# Editing an antibody Fv against a phage tail assembly protein

## The starting design

The target was a phage tail assembly protein from Sporomusaceae, possibly a single domain of it, and the binder was an antibody Fv.

Target sequence: MKNQEGTASENQDTTTGNITIPFRKPFVFEGNKYTEIKLDLDKLTGKDVIDAEAEARAMGVRAIMLESAKAYQAIIAAKAAGVSVDLIQALPAKEFSSVTGEVQSFLLE

Starting design: VH: EVQLVESGGGLVQPGKSLKLSCEASGFSLSYAAMHWVRQAPGRGLESVAYIDLDGKEIKYADAVKGRFTVSRDNAKNLLFLQMNILKSEDTAMYYCARLGVPTQYWGQGTMVTVSS VL: DIQMTQSPSSLPASLGDRVTINCQASQDIERMLNWYQQKPGKAPKLLIYYTNKLADGVPSRFSGSGSGRDSSFTISSLESEDIGSYYCQQKFEALPTFGPGTKLEIK

The predicted pose of the binder on its target:
């Protein structure tokens, strides 16, 4: 699923795992322009988390605390946003850190 | 380890059809957009098809529009390229690829030869 | 549809030379330009992405630069393992477009 529209700030409430991360400037990925990424973390199930763990391990992630590994957090973020993990990994460092930081807080909170 | 393995190439007559498959292992196709890229013998690289992670957005090179169809089966980790009405100019090595950055994955290719 | 051009098409060079390959897109591609190396009989290998960033494991003698429609790729000191074909690619659109290639040969 591609999100070419920014989720407007009026969709950004202060509760739960429905988090919108605005970008400092538009980011183009595979022909689509993104001004933000929306993480619907509350829709994730235990199965989603287990599947992301399997994906991280298959891709060679060997962190003892997988929940703090950036590669794992990127996979979770991709699932929560309905976008390719390649998009998440291609984000500028600041946006990538914001996205993965929200996933880390969600998983460890 | 990540692998992409193409299959289904071969010798085929002009006007006939051929279906290529690509099996991914080491990652789930459901997390990535995928590409078919071809290279005619002694020639450069040419993108053939793009398909997003769930198949809702698909793009084709002009040379193959209306003749080729890309599809994916995420549950089986398979990518396909149905090639109809083949022409001699479709003769090429066909690669499937995940074109992320900074890391990409390419198969070794499957050869399609269209000749009478 | 974004067309890519690339020059030169063939580049004979000596070991230790500084080598430059140029690439032009038919429109501004917002730094979404990659460079690939291909050895005979092998799949392409990503060297440079986003115009000037090195892919993992790529030696620092490789570099890229450019803006707008124009990009260049440089090998600062040619080594024998660098022989092969080089392609630029726009990835601004979902369906990328490759340049026609540059064959780099030892003279």
């Amino acid at each position: 699923m591609k999100n070419q529209e920014g989720t407007a700030s009026e969709n950004q409430d202060t509760t739960t795992g429905n988090i919108t991360i605005p970008f400092r400037k538009p980011f183009v990925f595979e022909g689509n322009k993104y001004t933000e990424i929306k993480l619907d973390l509350d829709k994730l199930t235990g199965k989603d988390v287990i599947d992301a763990e399997a994906e991280a391990r298959a891709m060679g992630v060997r962190a003892i605390m997988l929940e703090s590994a950036k590669a794992y957090q990127a996979i979770i973020a991709a699932k929560a946003a309905g976008v390719s993990v390649d998009l998440i990994q291609a984000l500028p460092a600041k946006e990538f850190s914001s996205v993965t930081g929200e996933v880390q807080s969600f998983l460890l909170e | 380890e990540v692998q992409l393995v193409e299959s289904g190439g071969g010798l085929v007559q002009p006007g006939k059809s051929l279906k290529l498959s690509c099996e991914a292992s080491g990652f789930s196709l459901s997390y990535a957009a995928m590409h078919w890229v071809r290279q005619a013998p002694g020639r450069g690289l040419e993108s053939v098809a793009y398909i997003d992670l769930d198949g809702k957005e698909i793009k084709y090179a002009d040379a193959v529009k209306g003749r080729f169809t890309v599809s994916r089966d995420n549950a089986k980790n398979l990518l396909f390229l149905q090639m109809n009405i083949l022409k001699s100019e479709d003769t090429a090595m066909y690669y499937c690829a995940r074109l992320g950055v900074p890391t990409q994955y390419w198969g070794q290719g499957t050869m399609v030869t269209v000749s009478s | 549809d974004i067309q890519m051009t690339q020059s030169p098409s063939s580049l004979p060079a000596s070991l230790g030379d500084r080598v430059t390959i140029n690439c032009q897109a038919s429109q501004d591609i917002e730094r979404m330009l990659n460079w690939y190396q291909q050895k005979p009989g092998k799949a392409p290998k990503l060297l440079i992405y986003y115009t000037n960033k090195l892919a993992d494991g790529v030696p620092s003698r490789f570099s890229g630069s450019g803006s707008g429609r124009d990009s260049s790729f440089t090998i600062s000191s040619l080594e024998s393992e660098d022989i092969g074909s080089y392609y630029c690619q726009q990835k601004f659109e979902a369906l990328p477009t490759f340049g026609p290639g540059t064959k780099l040969e030892i003279k």

Residues are numbered sequentially along each chain, not by an antibody scheme. All structures and changes in binding described here were computed, and none was measured.

The Fv spanned two patches of the target. On the largely helical one, heavy-chain Tyr31 rested against target Glu55, Ile75 and Val85, and its backbone hydrogen-bonded to Ser84 and Val85. Heavy-chain Ser28 made a backbone hydrogen bond to target Glu55, while heavy-chain Phe27 and Tyr105 lay against target Met59. Heavy-chain Leu53 covered target Val83 and Ser84, and heavy-chain Arg98 formed a salt bridge with target Asp86.

The other patch was a loop and its flanking strands. There, target Glu30 took a hydrogen bond from heavy-chain Tyr50 and a salt bridge from light-chain Lys91, and target Asn32 hydrogen-bonded to heavy-chain Glu57. Light-chain Met32 and Phe92 leaned on target Val28, with Phe92 also bonded backbone to backbone with target Gly31.

The starting design served as the first lead, and each mutant was made from and compared with the current lead.

## Heavy-chain Gly100Glu

Gly100Glu, in CDR-H3, ranked lower than the current lead. The glycine had only grazed target Asp86, and the mutant could not be placed reliably on the target. A longer, negatively charged side chain beside an aspartate may have brought both crowding and repulsion.

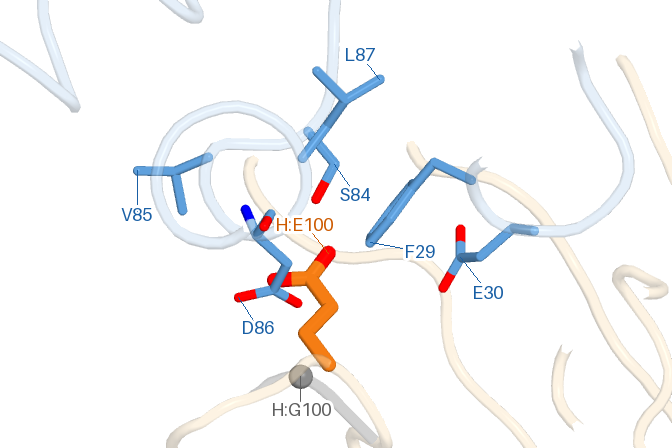
Heavy-chain Gly100Glu overlaid on the earlier pose near target Glu30, Ser84, Val85 and Asp86, with the old side chain gray, the new one orange and target residues blue. Only one of the repeated predictions is pictured each time, with dashes for its possible hydrogen bonds; the text follows the consensus of the predictions, so the two can differ.

## Heavy-chain Tyr50Leu

With Tyr50Leu in CDR-H2, the Fv was a far poorer predicted binder. The tyrosine had both lain against target Glu30 and hydrogen-bonded to it. The mutant's binding mode was uncertain, but leucine has no polar group to offer a carboxylate, which plausibly explains the drop.

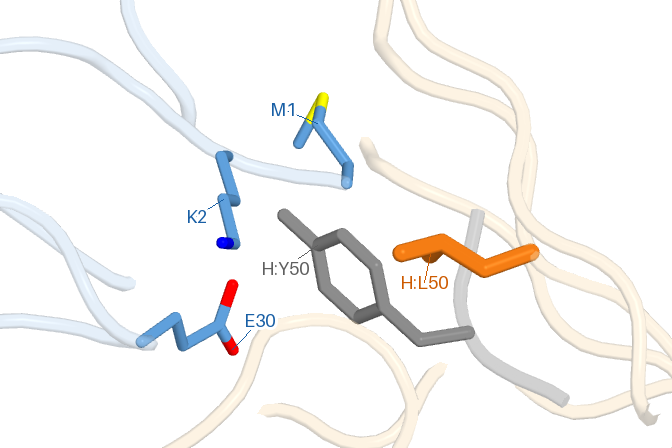
Heavy-chain Tyr50Leu with target Met1, Lys2 and Glu30.

## Heavy-chain Arg98Lys

The CDR-H3 edit Arg98Lys was predicted to be strongly deleterious. Arginine had pressed against target Asp86 in a salt bridge, and no dependable arrangement emerged with lysine. Positive charge alone was apparently insufficient, perhaps because lysine lacks the reach and the flat, multiple-donor tip of arginine.

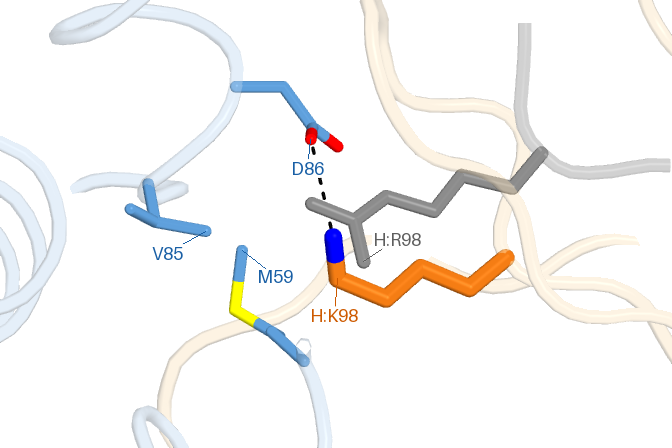
Heavy-chain Arg98Lys with target Met59, Val85 and Asp86.

## Heavy-chain Arg98Trp

Arg98Trp ranked far lower. It replaced the salt-bridge partner of target Asp86 with a bulky, uncharged ring, and the modelled complex was too uncertain to interpret. Bulk seemed no substitute for arginine's pairing with the acid.

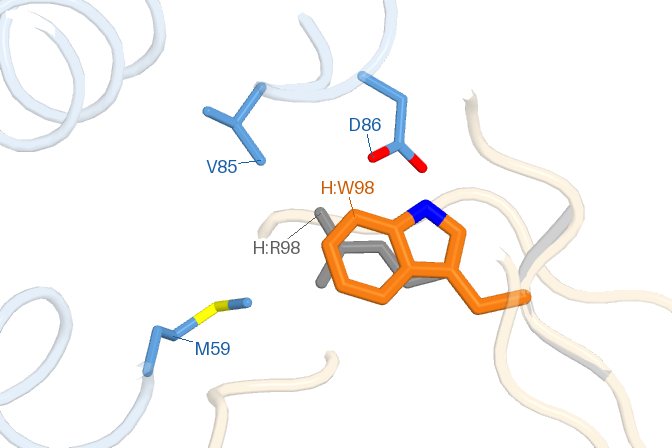
Heavy-chain Arg98Trp overlaid on the earlier pose, with target Met59, Val85 and Asp86.

## Heavy-chain Tyr105Leu

Tyr105Leu, at the end of CDR-H3, gave a poorer predicted binder. The tyrosine had rested on target Met59, whereas the mutant's position was left in doubt. Methionine often sits well against aromatic rings, and the smaller leucine may have covered it less effectively.

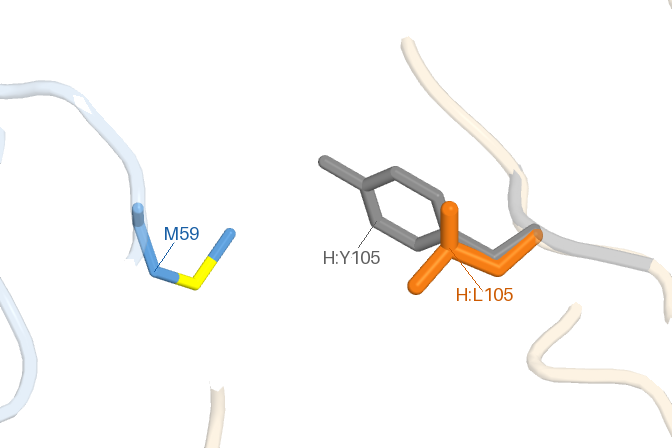
Heavy-chain Tyr105Leu overlaid on the earlier pose, with target Met59.

## Heavy-chain Leu53Tyr

The CDR-H2 mutant Leu53Tyr ranked far below the current lead. Leucine had fitted against Val83 and Ser84 in a target loop. With tyrosine there was no trustworthy model of the complex, so it is only an inference that the longer, rigid ring did not fit.

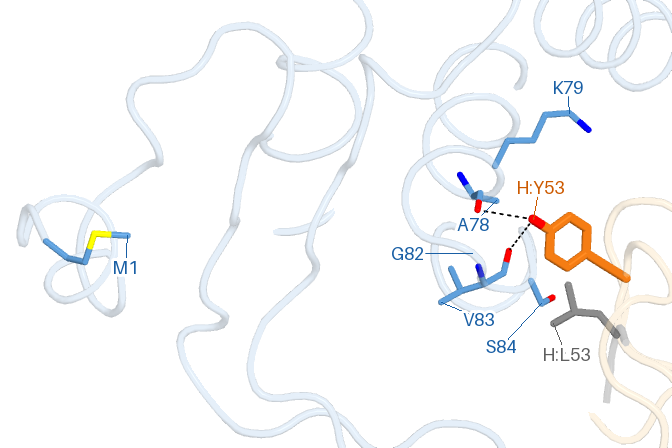
Heavy-chain Leu53Tyr with target Ala78, Lys79, Gly82, Val83 and Ser84.

## Heavy-chain Ala32Val

Ala32Val, in CDR-H1, was predicted to be beneficial and became the current lead. Alanine had brushed target Ser84 and Asp86, and valine extended this light contact to Val85. Meanwhile, heavy-chain Phe27 came away from target Met59, and heavy-chain Tyr31 lost its backbone hydrogen bond to target Ser84. Valine may have filled a little spare room, but the contacts did not clearly explain the gain.

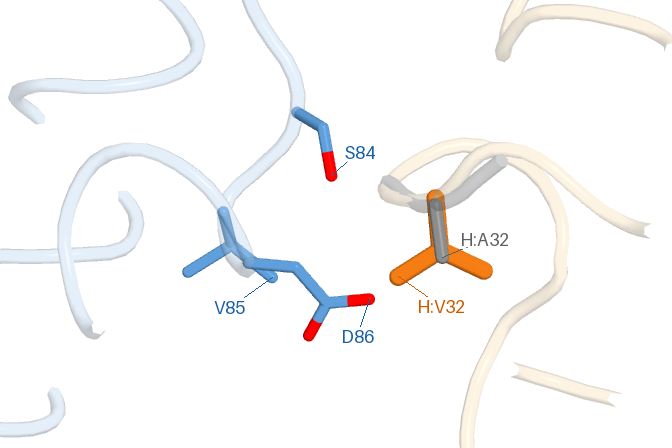
Heavy-chain Ala32Val with target Ser84, Val85 and Asp86.

## Heavy-chain Tyr50Asn

Tyr50Asn ranked lower than the Val32 lead. The short asparagine scarcely reached target Glu30, giving up the tyrosine's hydrogen bond and packing. Heavy-chain His35 now hydrogen-bonded to that glutamate, heavy-chain Tyr31 bonded to the backbone of target Ala52, and heavy-chain Arg98 packed against target Asp86. These gains apparently did not make up for losing a donor long enough to reach the acid.

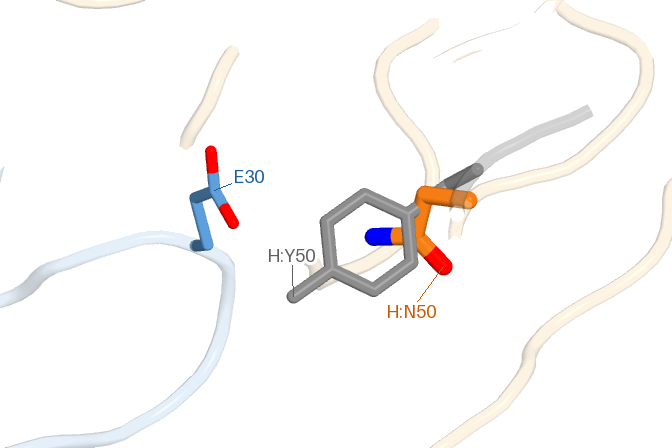
Heavy-chain Tyr50Asn with target Glu30.

## Heavy-chain Phe27Tyr

Adding a hydroxyl in CDR-H1 through Phe27Tyr was predicted to be deleterious. Phenylalanine had been in marginal contact with target Glu55, and tyrosine settled against it. Hydrogen bonds appeared from heavy-chain Tyr31 and light-chain Ala94 to the backbones of target Ala52 and Glu30, respectively, but heavy-chain Tyr50 stopped packing against target Glu30. That loss may have mattered, although the contacts gave no clear cause.

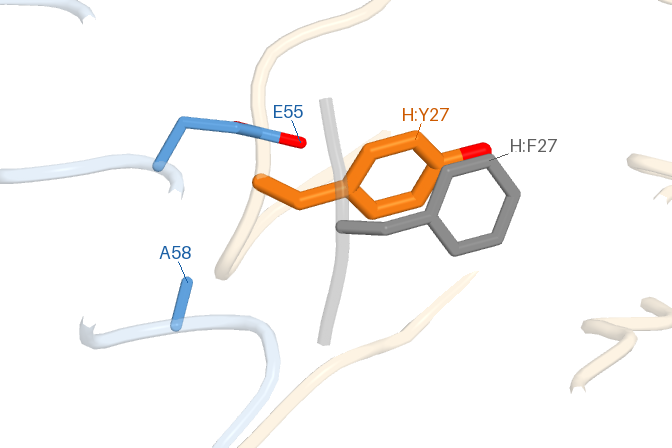
Heavy-chain Phe27Tyr with target Glu55 and Ala58.

## Heavy-chain Arg98Asn

Arg98Asn made a much poorer predicted binder. The lead's salt bridge to target Asp86 was no longer possible, and the mutant had no well-defined placement. Asparagine is polar, but was probably too short and lacked the charge to stand in for arginine.

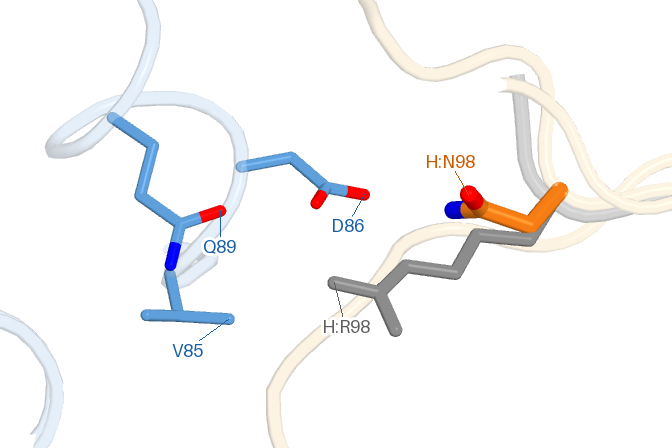
Heavy-chain Arg98Asn overlaid on the earlier pose, with target Val85, Asp86 and Gln89.

## Light-chain Phe92Trp

Phe92Trp, in CDR-L3, was predicted to be neutral, so phenylalanine stayed. Tryptophan kept both the packing against target Val28 and the backbone hydrogen bond with target Gly31, while heavy-chain Tyr31 gained packing against target Val85. Either ring seemed sufficient to cover a small valine, and a backbone bond need not depend on the side chain.

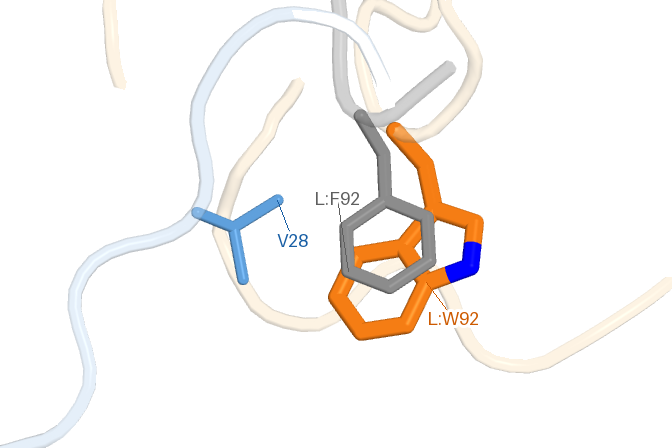
Light-chain Phe92Trp with target Val28.

## Heavy-chain Gly100Thr

The Gly100Thr mutant ranked far lower. Glycine had sat just within reach of target Asp86, and with threonine the Fv could not be positioned with confidence. Since threonine is uncharged, repulsion was not the explanation. Its branch close to the backbone may have crowded the site or strained the loop.

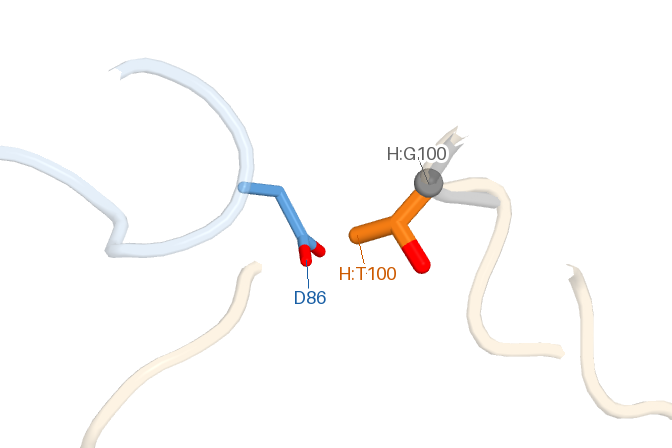
Heavy-chain Gly100Thr overlaid on the earlier pose, with target Asp86.

## Heavy-chain Tyr50Ile

Tyr50Ile was predicted to be highly deleterious. Tyrosine's hydrogen bond and packing with target Glu30 gave way to an unresolved binding mode. Both nonpolar replacements had now suffered large drops and asparagine a more moderate one, suggesting that this position needed polarity as well as reach.

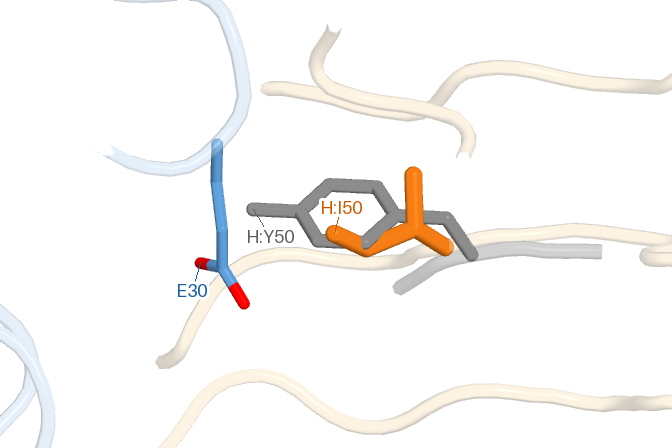
Heavy-chain Tyr50Ile with target Glu30.

## Heavy-chain Glu57Arg

The CDR-H2 charge reversal Glu57Arg ranked higher and was carried forward alongside Val32. In the lead, the glutamate had made only faint contact with target Asn32. Arginine hydrogen-bonded to that residue and to the backbone of target Glu30. Heavy-chain Tyr31 gained packing against target Val85, while light-chain Lys91 lost its salt bridge to target Glu30. A long, positive donor probably suited this acidic loop better than another acid.

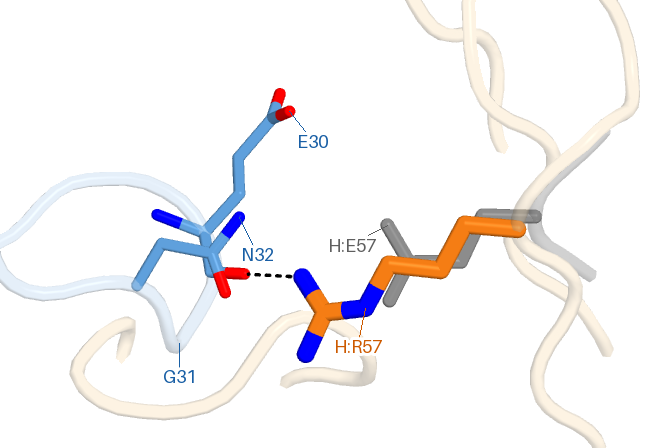
Heavy-chain Glu57Arg with target Glu30, Gly31 and Asn32.

## Heavy-chain Arg98Met

Arg98Met fell far below the current lead in the ranking. Methionine only skimmed target Asp86, where arginine had formed a salt bridge. Heavy-chain Ser28 also lost its bond to target Glu55, and heavy-chain Tyr31 left target Ile75. Heavy-chain Leu53 packed against target Ser84 and light-chain Lys91 regained its salt bridge, but neither appeared to compensate. A long side chain without arginine's charged tip was seemingly not enough.

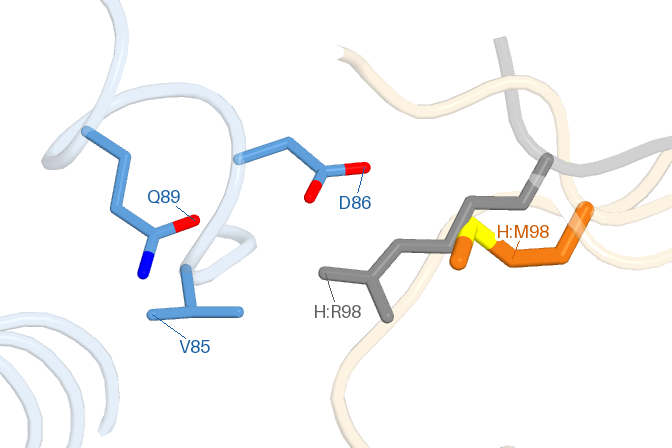
Heavy-chain Arg98Met with target Val85, Asp86 and Gln89.

## Heavy-chain Ala33Ser

Ala33Ser, in CDR-H1, yielded a better predicted binder and joined Val32 and Arg57 in the current lead. Alanine had lightly touched target Glu30 and Ser84, whereas serine hydrogen-bonded to Glu30. The added hydroxyl likely helped by giving the carboxylate another partner with very little extra bulk.

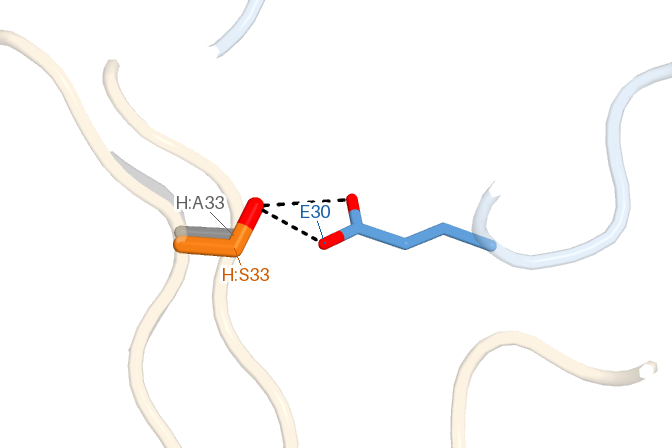
Heavy-chain Ala33Ser with target Glu30.

## Heavy-chain Gly100Ser

Gly100Ser ranked about level with the current lead and was not kept. Serine packed against target Asp86, which glycine had hardly touched, without an evident benefit. Taken with glutamate and threonine, which were tried on earlier leads, this suggested room for only a small, unbranched side chain.

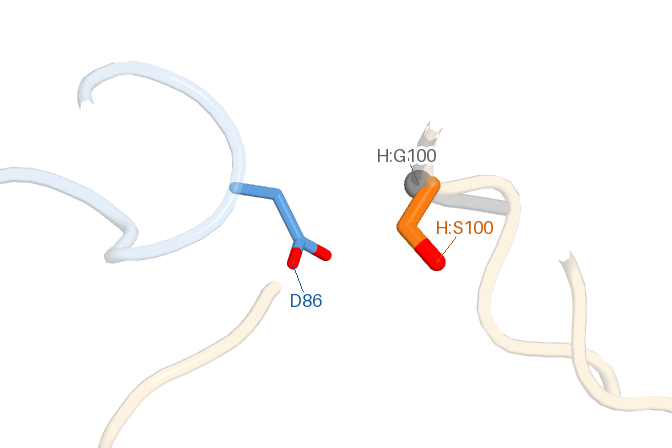
Heavy-chain Gly100Ser with target Asp86.

## Heavy-chain Phe27Glu

Phe27Glu was a poorer predicted binder than the current lead. Glutamate packed against target Ala58 and Met59, but brought a negative charge close to target Glu55, which phenylalanine had merely brushed. Heavy-chain Tyr31 gained packing against target Lys79 and a backbone hydrogen bond to Ser84, while a salt bridge between light-chain Glu30 and target Lys33 was lost. Repulsion may have contributed, though the earlier drop with tyrosine hinted that added polarity in general was unwelcome here.

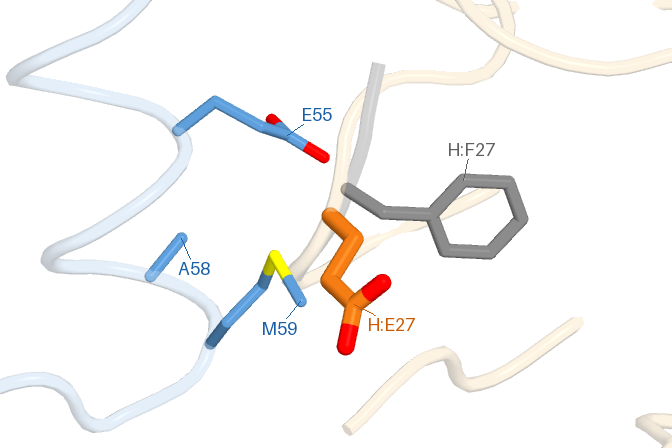
Heavy-chain Phe27Glu with target Glu55, Ala58 and Met59.

## The final design

The best design carried heavy-chain Ala32Val, Ala33Ser and Glu57Arg, with the light chain unchanged. It ranked far higher than the start, and its interface was predicted with confidence.

Final design: VH: EVQLVESGGGLVQPGKSLKLSCEASGFSLSYVSMHWVRQAPGRGLESVAYIDLDGKRIKYADAVKGRFTVSRDNAKNLLFLQMNILKSEDTAMYYCARLGVPTQYWGQGTMVTVSS VL: DIQMTQSPSSLPASLGDRVTINCQASQDIERMLNWYQQKPGKAPKLLIYYTNKLADGVPSRFSGSGSGRDSSFTISSLESEDIGSYYCQQKFEALPTFGPGTKLEIK

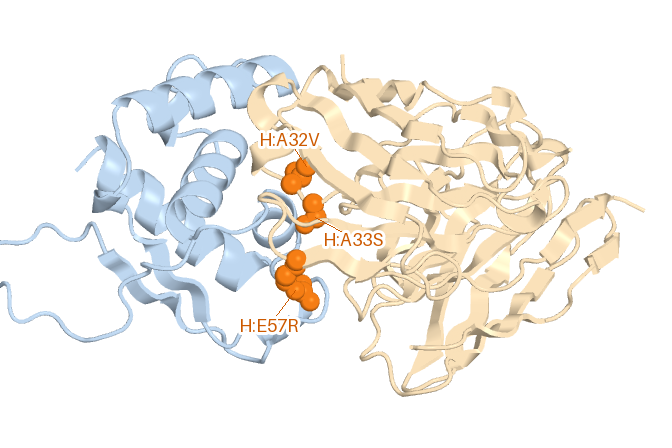
The whole final complex, with the target pale blue, the binder pale orange and side chains that differ from the start as orange spheres.

## What this target wants

The predictions favored well-placed partners for two target acids. Target Asp86 called for arginine at heavy-chain 98, where lysine, tryptophan, asparagine and methionine all ranked far lower. Target Glu30 was best served by the long aromatic donor of heavy-chain Tyr50, the small hydroxyl of heavy-chain Ser33, and heavy-chain Arg57 reaching its backbone.

Around these, the models favored side chains of fitting size: valine over alanine at heavy-chain 32, leucine over tyrosine at 53, tyrosine over leucine at 105, and phenylalanine at 27. Light-chain 92 accepted phenylalanine or tryptophan against target Val28. Heavy-chain Ser28 and Tyr31 held the helical patch, and light-chain Glu30 and Ala94 met target Lys33 and Glu30, respectively, but these positions were never edited, so their preferences remain unknown.

The predictions argued against acids near target Glu30, Glu55 or Asp86, against short or nonpolar replacements for heavy-chain Tyr50, and against anything larger than serine at heavy-chain 100. Extra contacts alone did not ensure better predicted binding, particularly when the pairing with target Glu30 or Asp86 was weakened.